# Editing a nanobody against the toxin RelE

A glutamate on a helix of the target, the bacterial addiction module toxin RelE, stood out in the starting complex because it took hydrogen bonds from a cluster of nanobody side chains. The site extended from there along the helices to a strand near the target's N terminus.

Target sequence: MTYRVLLKKNASKQFASLSEKDQKRVLASLNELRVHPYAGKKLHGDLQGLWSIRVWPYRIIYTVEKKIVTVTVVSIGDRKNIYKKLKSYCSKCG

Starting nanobody: QVQLQESGGGLVQAGGSLRLSCAASGQTSRIRIMGWFRQAPGKEREFVALIFRRTGNTYYADSVQGRFTISRDNAETTVYLQMNSLKPEDTAVYYCAALVRPSDDDDDRELYWGQGTQVTVSS

A model of the two together, with the target as the first chain:
């Protein structure tokens, strides 16, 4: 079973701002999520419901919606600041 | 919506060559990146090559650099993978991939895949 992989508005903008070399590296990592959506690290606490994979020096933060077979990338960024932004963003997470 | 159809796979002896094709259909003007990934038996799917629509720049995995060449047709709806100096280690299912903006008023992007084409390199 293969999952759709969507980059939502913020993540899509963040992706587009990366160099082409880094975009390539991110796409290679997103390929794994189509087949292995739970391969990443599950996040906890205020970030519950989110998953993370590393494409050094970046983190890719995503959700998995099993019912619609979809991985949604919600953020891509440097690990130093990505969790602060996600706490604000994820205040709407279920 | 974008659909991708690979062709050109087959059996070839080591040192030989193959040319893969991937034809895109549907909303092809919205494709931003096209490329190839592969998956060998018992291994994870890995990056092979990408071509960026805006710049025409190409990128390759280290393992294929100098042996494989990605290119596209003038309409930018078909990409090719010329595979030279093939090794048994290149045996895999090769998947075409595209990153697409699905609509004009949507900043989202979606990754699409073909069903794959088998390449077998015998020694």
């Amino acid at each position: 079973m293969t999952y759709r992989v969507l980059l939502k508005k913020n993540a899509s903008k963040q992706f587009a701002s990366l160099s082409e070399k880094d975009q390539k590296r991110v796409l290679a990592s997103l390929n794994e999520l189509r087949v292995h959506p739970y391969a990443g690290k599950k996040l906890h606490g205020d970030l519950q419901g989110l998953w993370s994979i590393r494409v050094w020096p970046y983190r890719i933060i995503y959700t998995v919606e099993k019912k619609i077979v979809t991985v949604t990338v919600v953020s891509i960024g440097d690990r130093k600041n990505i969790y602060k932004k996600l706490k604000s963003y994820c205040s709407k997470c279920g | 919506q974008v659909q991708l159809q690979e062709s050109g796979g087959g059996l070839v002896q080591a040192g030989g060559s193959l040319r893969l094709s991937c034809a895109a259909s549907g909303q092809t003007s919205r494709i931003r990146i096209m490329g190839w990934f592969r998956q060998a038996p018992g291994k994870e799917r890995e990056f092979v090559a990408l071509i960026f629509r805006r710049t025409g720049n190409t990128y390759y995995a280290d393992s294929v650099q100098g042996r494989f060449t990605i290119s596209r047709d003038n309409a930018e709806t078909t990409v090719y993978l010329q595979m030279n100096s093939l090794k048994p280690e290149d045996t895999a299912v090769y998947y075409c991939a595209a990153l697409v903006r699905p609509s004009d008023d949507d900043d989202d992007r979606e990754l699409y895949w073909g069903q794959g084409t088998q390449v077998t390199v015998s020694s």

Nothing was measured in a laboratory: every structure and outcome here was computed. Residues are numbered sequentially along each chain, without an antibody numbering scheme. The nanobody's CDR2 loop met that glutamate, target E20, while CDR3 ran along the target's strand. Each variant was made from and compared with the parent sequence, the best design up to that point. All edits were in the binder, and they were carried forward only where stated.

## CDR2 and the target's strand

L50Y/T55K changed two CDR2 residues: L50 lay against target K24, and T55 hydrogen-bonded to target E20. From what the model said, the pair likely diminished binding greatly. No reliable complex emerged. Tyrosine may have crowded K24, or lysine may have been too long to replace the threonine hydroxyl despite its complementary charge.

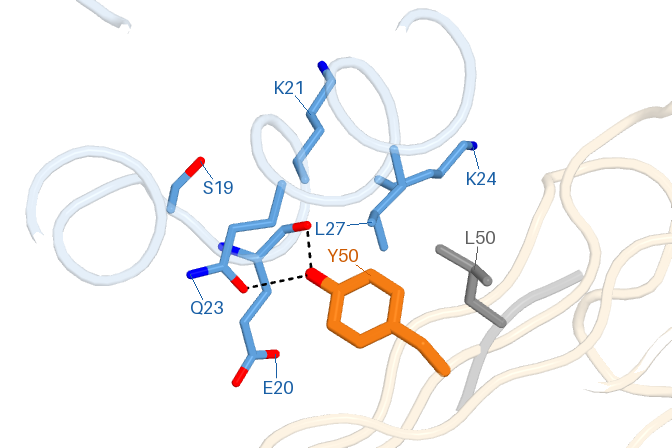
L50Y near target E20, Q23, K24 and L27, with the old side chain gray, the new one orange and target residues blue. Only one of the repeated predictions is pictured each time, with dashes for its possible hydrogen bonds; the text follows the consensus of the predictions, so the two can differ.

D107P/R109M altered CDR3, where D107 touched target K9 and R109 hydrogen-bonded to target L7 and S12. With these edits, the parent sequence was predicted to be outperformed, and the variant replaced it. The backbone bonds survived, P107 still met K9, and M109 nestled against target L7, S12 and F15. Methionine plausibly suited this largely nonpolar patch better than arginine, although proline may also have contributed.

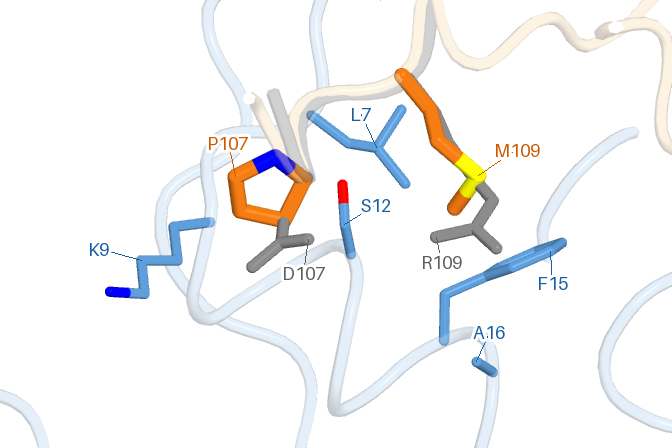
R109M and D107P with target L7, K9, S12 and F15.

T55S removed a methyl group from a threonine that both touched and hydrogen-bonded to target E20. The predicted outcome was an essentially unchanged complex. Serine kept the bond without the packing, and binder E44 lost its bond to target H36. The hydroxyl appeared to be the useful part of residue 55.

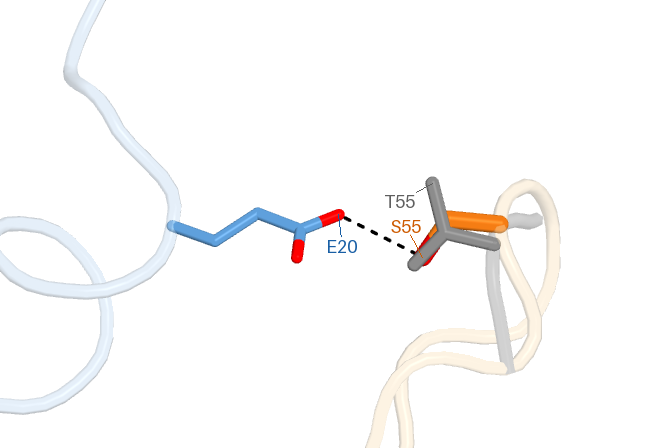
T55S beside target E20.

I33L/F52L/E110L spanned all three CDRs. I33 rested on target F15 and L27, F52 on target E20 and Q23, and E110 touched target L6 and formed a salt bridge with target R4. These edits in the binder sharply weakened predicted binding. Its placement became uncertain. Losing the charge pair or reshaping either packing residue could have been responsible.

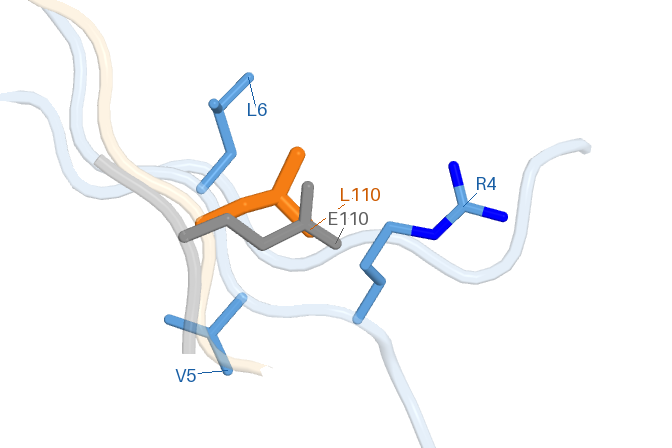
E110L with target R4, V5 and L6.

T55I/D108Y/M109L replaced the hydroxyl at target E20, an aspartate paired with target K8, and the methionine lying on target L7, S12 and F15. The calculation suggested much poorer binding. It gave no dependable arrangement of the chains. Isoleucine could not donate the side-chain hydrogen bond and tyrosine lacked the charge, so the loss could not be pinned on leucine.

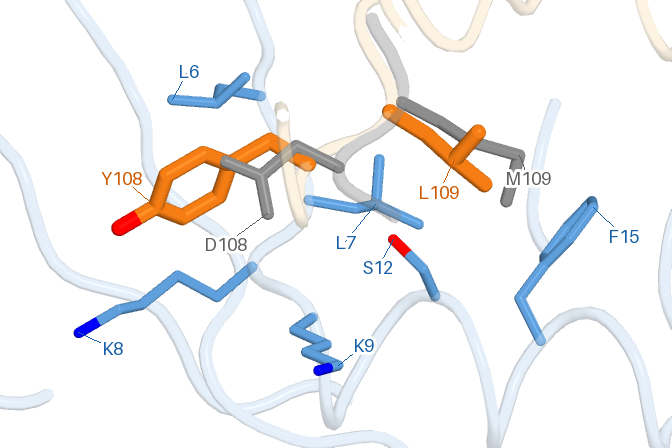
M109L and D108Y with target L7, K8, K9, S12 and F15.

F52I/N57R changed the ring lying on target E20 and Q23 and the asparagine bonded to E20. For this variant, predicted affinity fell steeply. The model could not place it with confidence. Arginine might seem a natural partner for glutamate, but its length, or the loss of the flat ring, may have disrupted the cluster.

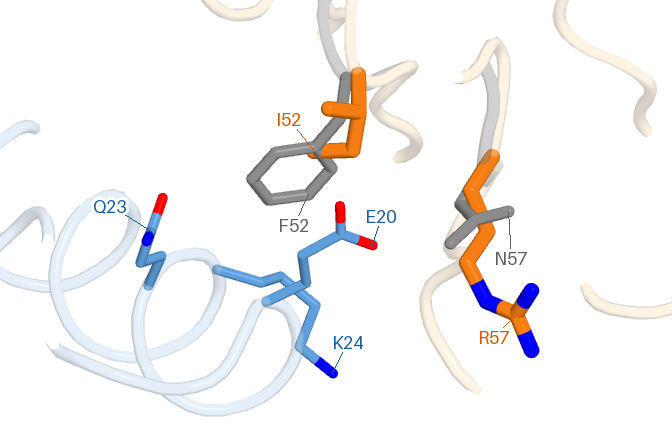
F52I and N57R laid onto the earlier design's pose, near target E20, Q23 and K24.

## The length of CDR3 and the contacts at E20

V100A shortened a CDR3 residue that made no persistent contact with the target. According to the model, it likely enhanced binding, and the variant became the parent sequence. A100 made no persistent contact either. Binder R45 gained a backbone hydrogen bond to target N31, while binder P107 lost one to target S12. These shifts did not explain the gain, which may have come from how the loop settled.

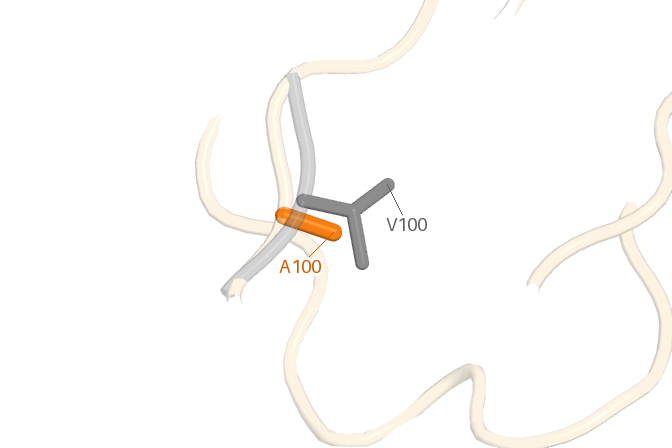
V100A, with no target residue close enough to be drawn.

T55H/L111V edited the hydroxyl at target E20 and a CDR3 leucine whose backbone paired with target V5. The parent sequence was expected to remain by far the better binder. H55 still bonded to E20, and V111 kept the backbone pairing while touching target V5 and L27. However, binder L99 left L27, and binder E44 lost target H36 and approached the like-charged target E32. Either edit may have shifted the fit.

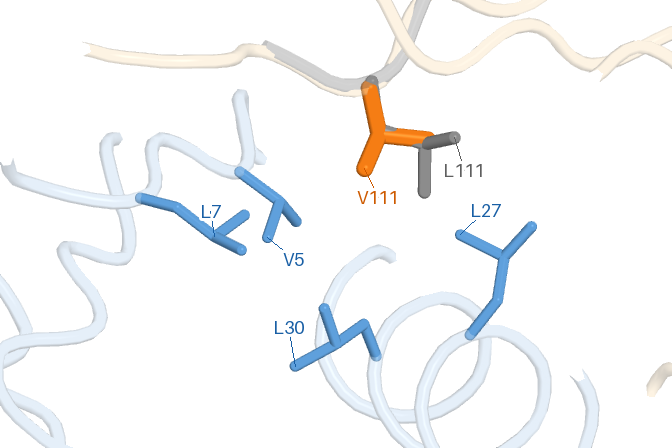
L111V with target V5, L7, L27 and L30.

L50P/T55I/P107N altered the binder's contacts with target K24, E20 and K9, respectively. The computed outcome was a severely destabilized complex. No convincing pose was found. Proline could have distorted the strand leading into CDR2, and isoleucine again removed the hydroxyl, but the effects were not separable.

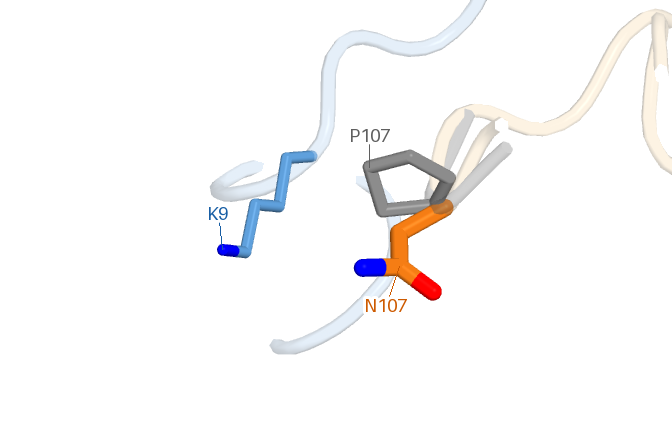
P107N beside target K9.

T55S/P102L/D108E changed the threonine at target E20, a CDR3 proline with no lasting target contact, and the aspartate that met target L7, K8 and K9. These edits in the binder strengthened predicted binding, and all were carried into the new parent sequence. S55 held E20, L102 grazed target L6, and E108 kept the K8 salt bridge and lay along K9, though without the hydrogen bond to its backbone. Binder E110 and L111 gained packing on target L6 and L30, respectively. Since T55S alone had been neutral earlier, the benefit probably arose in CDR3.

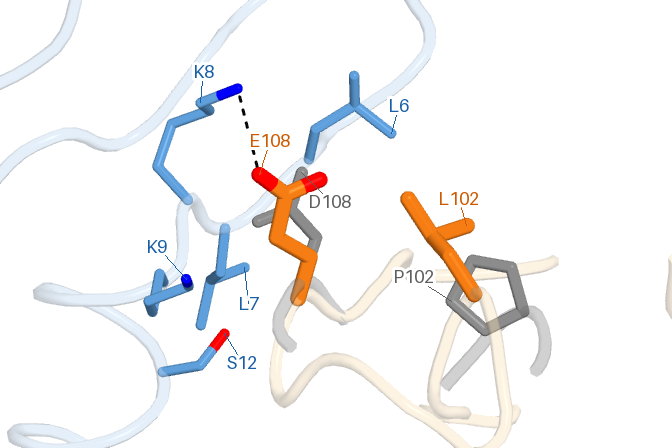
D108E and P102L with target L6, L7, K8 and K9.

## The helix face and the CDR3 edge

F52L/Y59V removed two aromatic rings: F52 covered target E20 and Q23, while Y59 bonded to E20 and touched target K21. Modelling suggested far poorer binding. L52 reached only E20, V59 met target K24 instead, and binder S55 lost its bond to E20. The smaller side chains apparently left the glutamate with fewer partners.

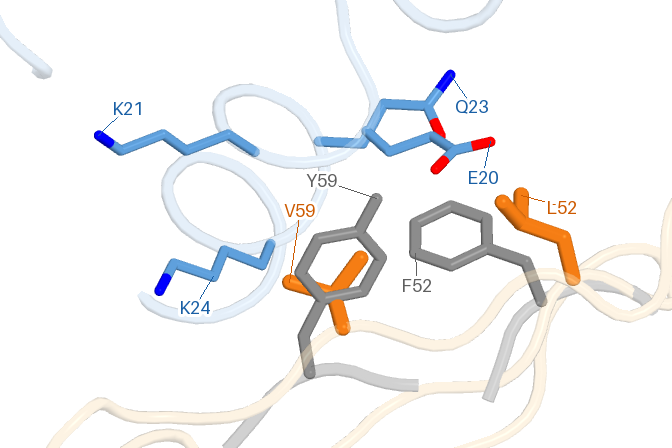
Y59V and F52L with target E20, K21, Q23 and K24.

F52Y/M109F added a hydroxyl to the ring at target E20 and Q23 and put a ring in place of the methionine on target L7, S12 and F15. Predicted affinity dropped far below that of the parent sequence. Y52 hydrogen-bonded to Q23 and the E20 backbone, while F109 kept its backbone bonds but lost the packing on L7 and F15. A rigid ring may have fitted that patch poorly, but this variant did not separate the edits.

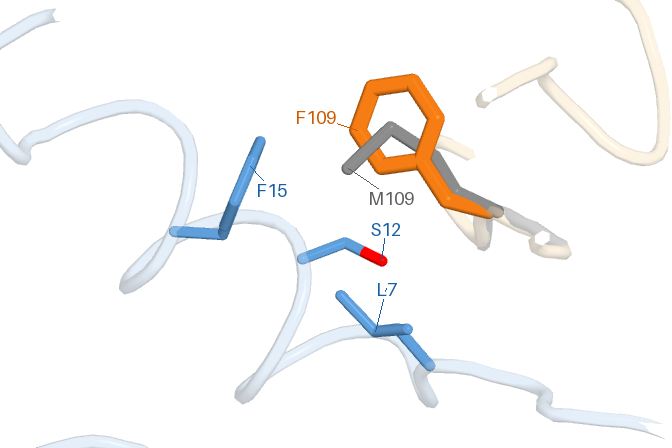
M109F with target L7, S12 and F15.

D106G/P107A trimmed an aspartate that only brushed target K9 and a proline that touched target K9 and K13. By the model's account, the pair likely had little effect on binding. G106 made no lasting contact, and A107 lost K13 but retained K9 and the backbone bond to target S12. The lost contacts seemed peripheral.

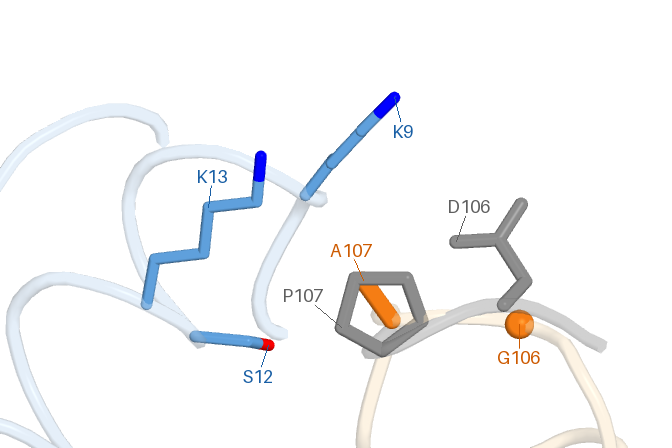
P107A and D106G with target K9, S12 and K13.

P107L put a larger side chain in place of the same proline, against target K9 and K13. The variant was predicted to roughly match the parent sequence. Leucine kept both contacts and the backbone bond to target S12, suggesting that the proline ring itself was dispensable.

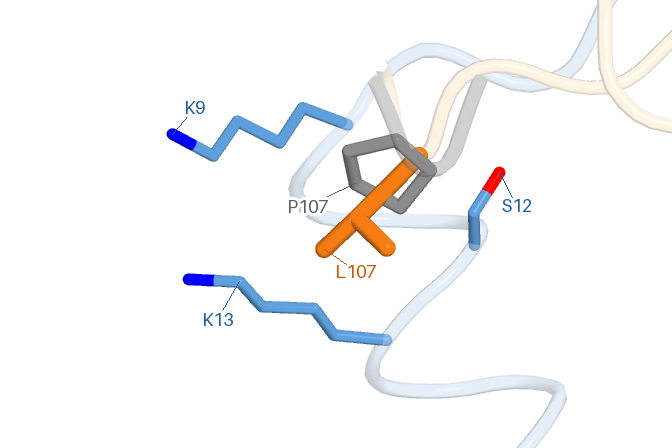
P107L with target K9, S12 and K13.

I33F/F52L/S55M changed the isoleucine on target F15 and L27, the ring on target E20 and Q23, and the serine bonded to E20. The modelled outcome was a much less stable complex. Its geometry could not be established. Crowding at position 33 may have compounded the loss of a ring and a hydroxyl in CDR2.

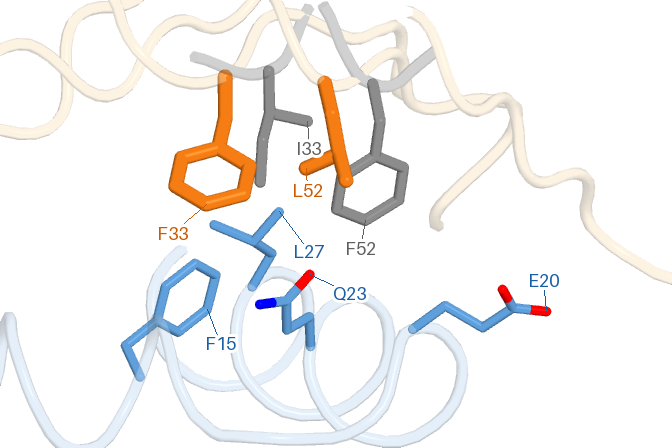
I33F and F52L with target F15, E20, Q23 and L27.

F52Y alone added a hydroxyl to the phenylalanine resting on target E20 and Q23. This edit in the binder greatly weakened predicted binding. Y52 kept the packing and bonded to Q23 and the E20 backbone, while binder Y59 lost target K21. The contacts did not account for so large a loss; burying the hydroxyl may have cost more than its bonds repaid. F52Y could therefore have explained the F52Y/M109F result by itself.

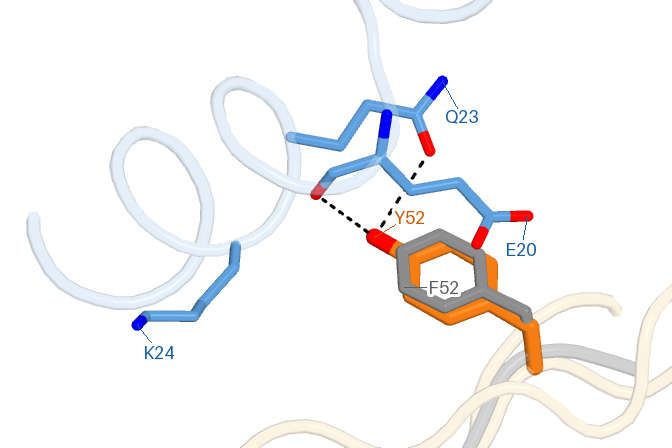
F52Y with target E20, Q23 and K24.

F52I/Y59D/L102Q replaced both rings around target E20 and the leucine that skimmed target L6. The computation pointed to much poorer binding. No trustworthy pose resulted. Besides the lost aromatic surface, aspartate would have brought a negative charge near E20, where repulsion was plausible.

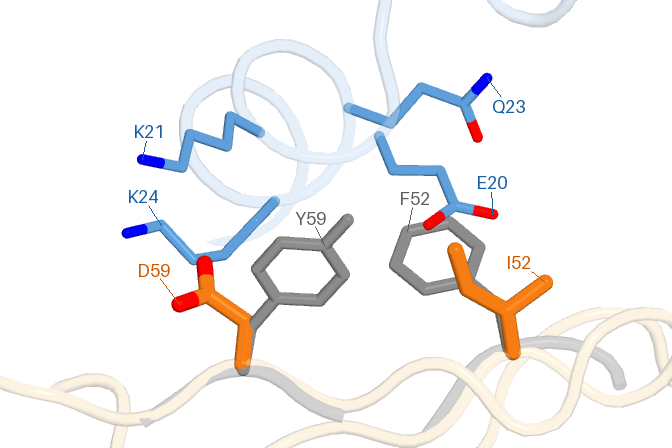
Y59D and F52I laid onto the earlier design's pose, near target E20, K21, Q23 and K24.

N57S/L111G shortened the asparagine bonded to target E20 and removed the side chain of the leucine that paired with target V5 and touched target L30. For this variant, predicted affinity fell. S57 and G111 kept their hydrogen bonds, but the L30 contact vanished and binder L99 left target L27, which binder F37 and L50 now touched. Lost nonpolar packing was the likelier cause, though it was not isolated.

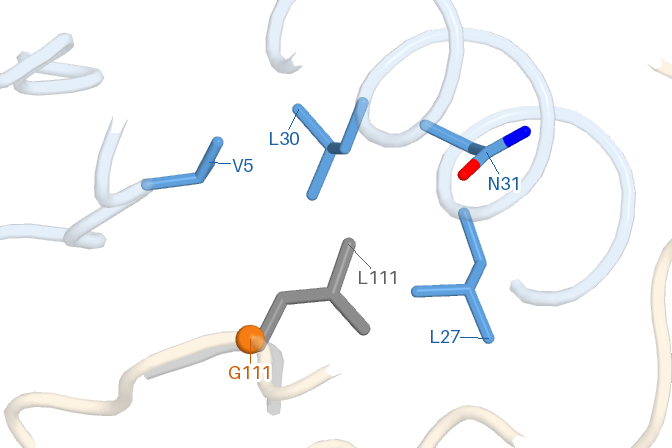
L111G with target V5, L27, L30 and N31.

## The whole interface

The best design carried T55S/V100A/P102L/D107P/D108E/R109M. It was predicted to bind far better than the starting nanobody, with a confidently modelled interface.

Final nanobody: QVQLQESGGGLVQAGGSLRLSCAASGQTSRIRIMGWFRQAPGKEREFVALIFRRSGNTYYADSVQGRFTISRDNAETTVYLQMNSLKPEDTAVYYCAALARLSDDDPEMELYWGQGTQVTVSS

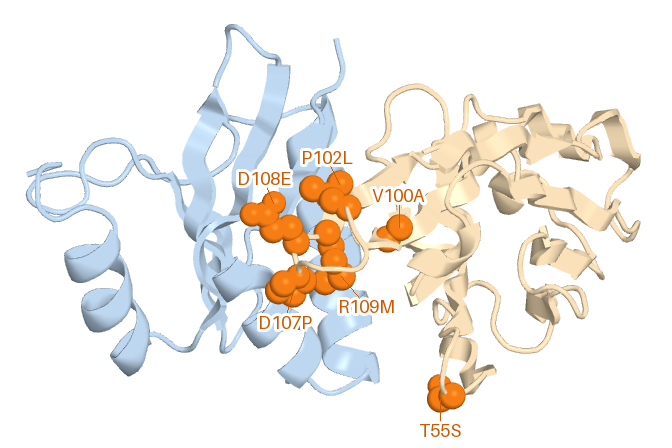
The final complex, with the target pale blue, the binder pale orange and side chains that differ from the start shown as orange spheres.

Around target E20, the predictions favored phenylalanine at binder position 52, a small hydroxyl side chain at 55, and the original N57 and Y59 as hydrogen-bond partners. Every variant that replaced F52 or enlarged residue 55 fared much worse, although only F52Y was tested alone.

Along the target's strand, they favored backbone pairing through binder positions 109 and 111, a flexible nonpolar methionine at 109 against target L7 and F15, and leucine at 111. The best design kept acidic residues at 108 and 110, opposite target K8 and R4. Alanine was preferred to valine at 100, while 107 accepted proline, alanine or leucine. Binder I33 and L99 covered target F15 and L27, and framework residues F37, F47 and W113 lay along the helix from target K24 to R34.

The predictions argued against stripping rings or hydroxyls from the E20 cluster, giving up the salt bridges or shrinking residue 111, all on evidence from combined edits. They also argued against adding a hydroxyl at 52, even though it made new hydrogen bonds.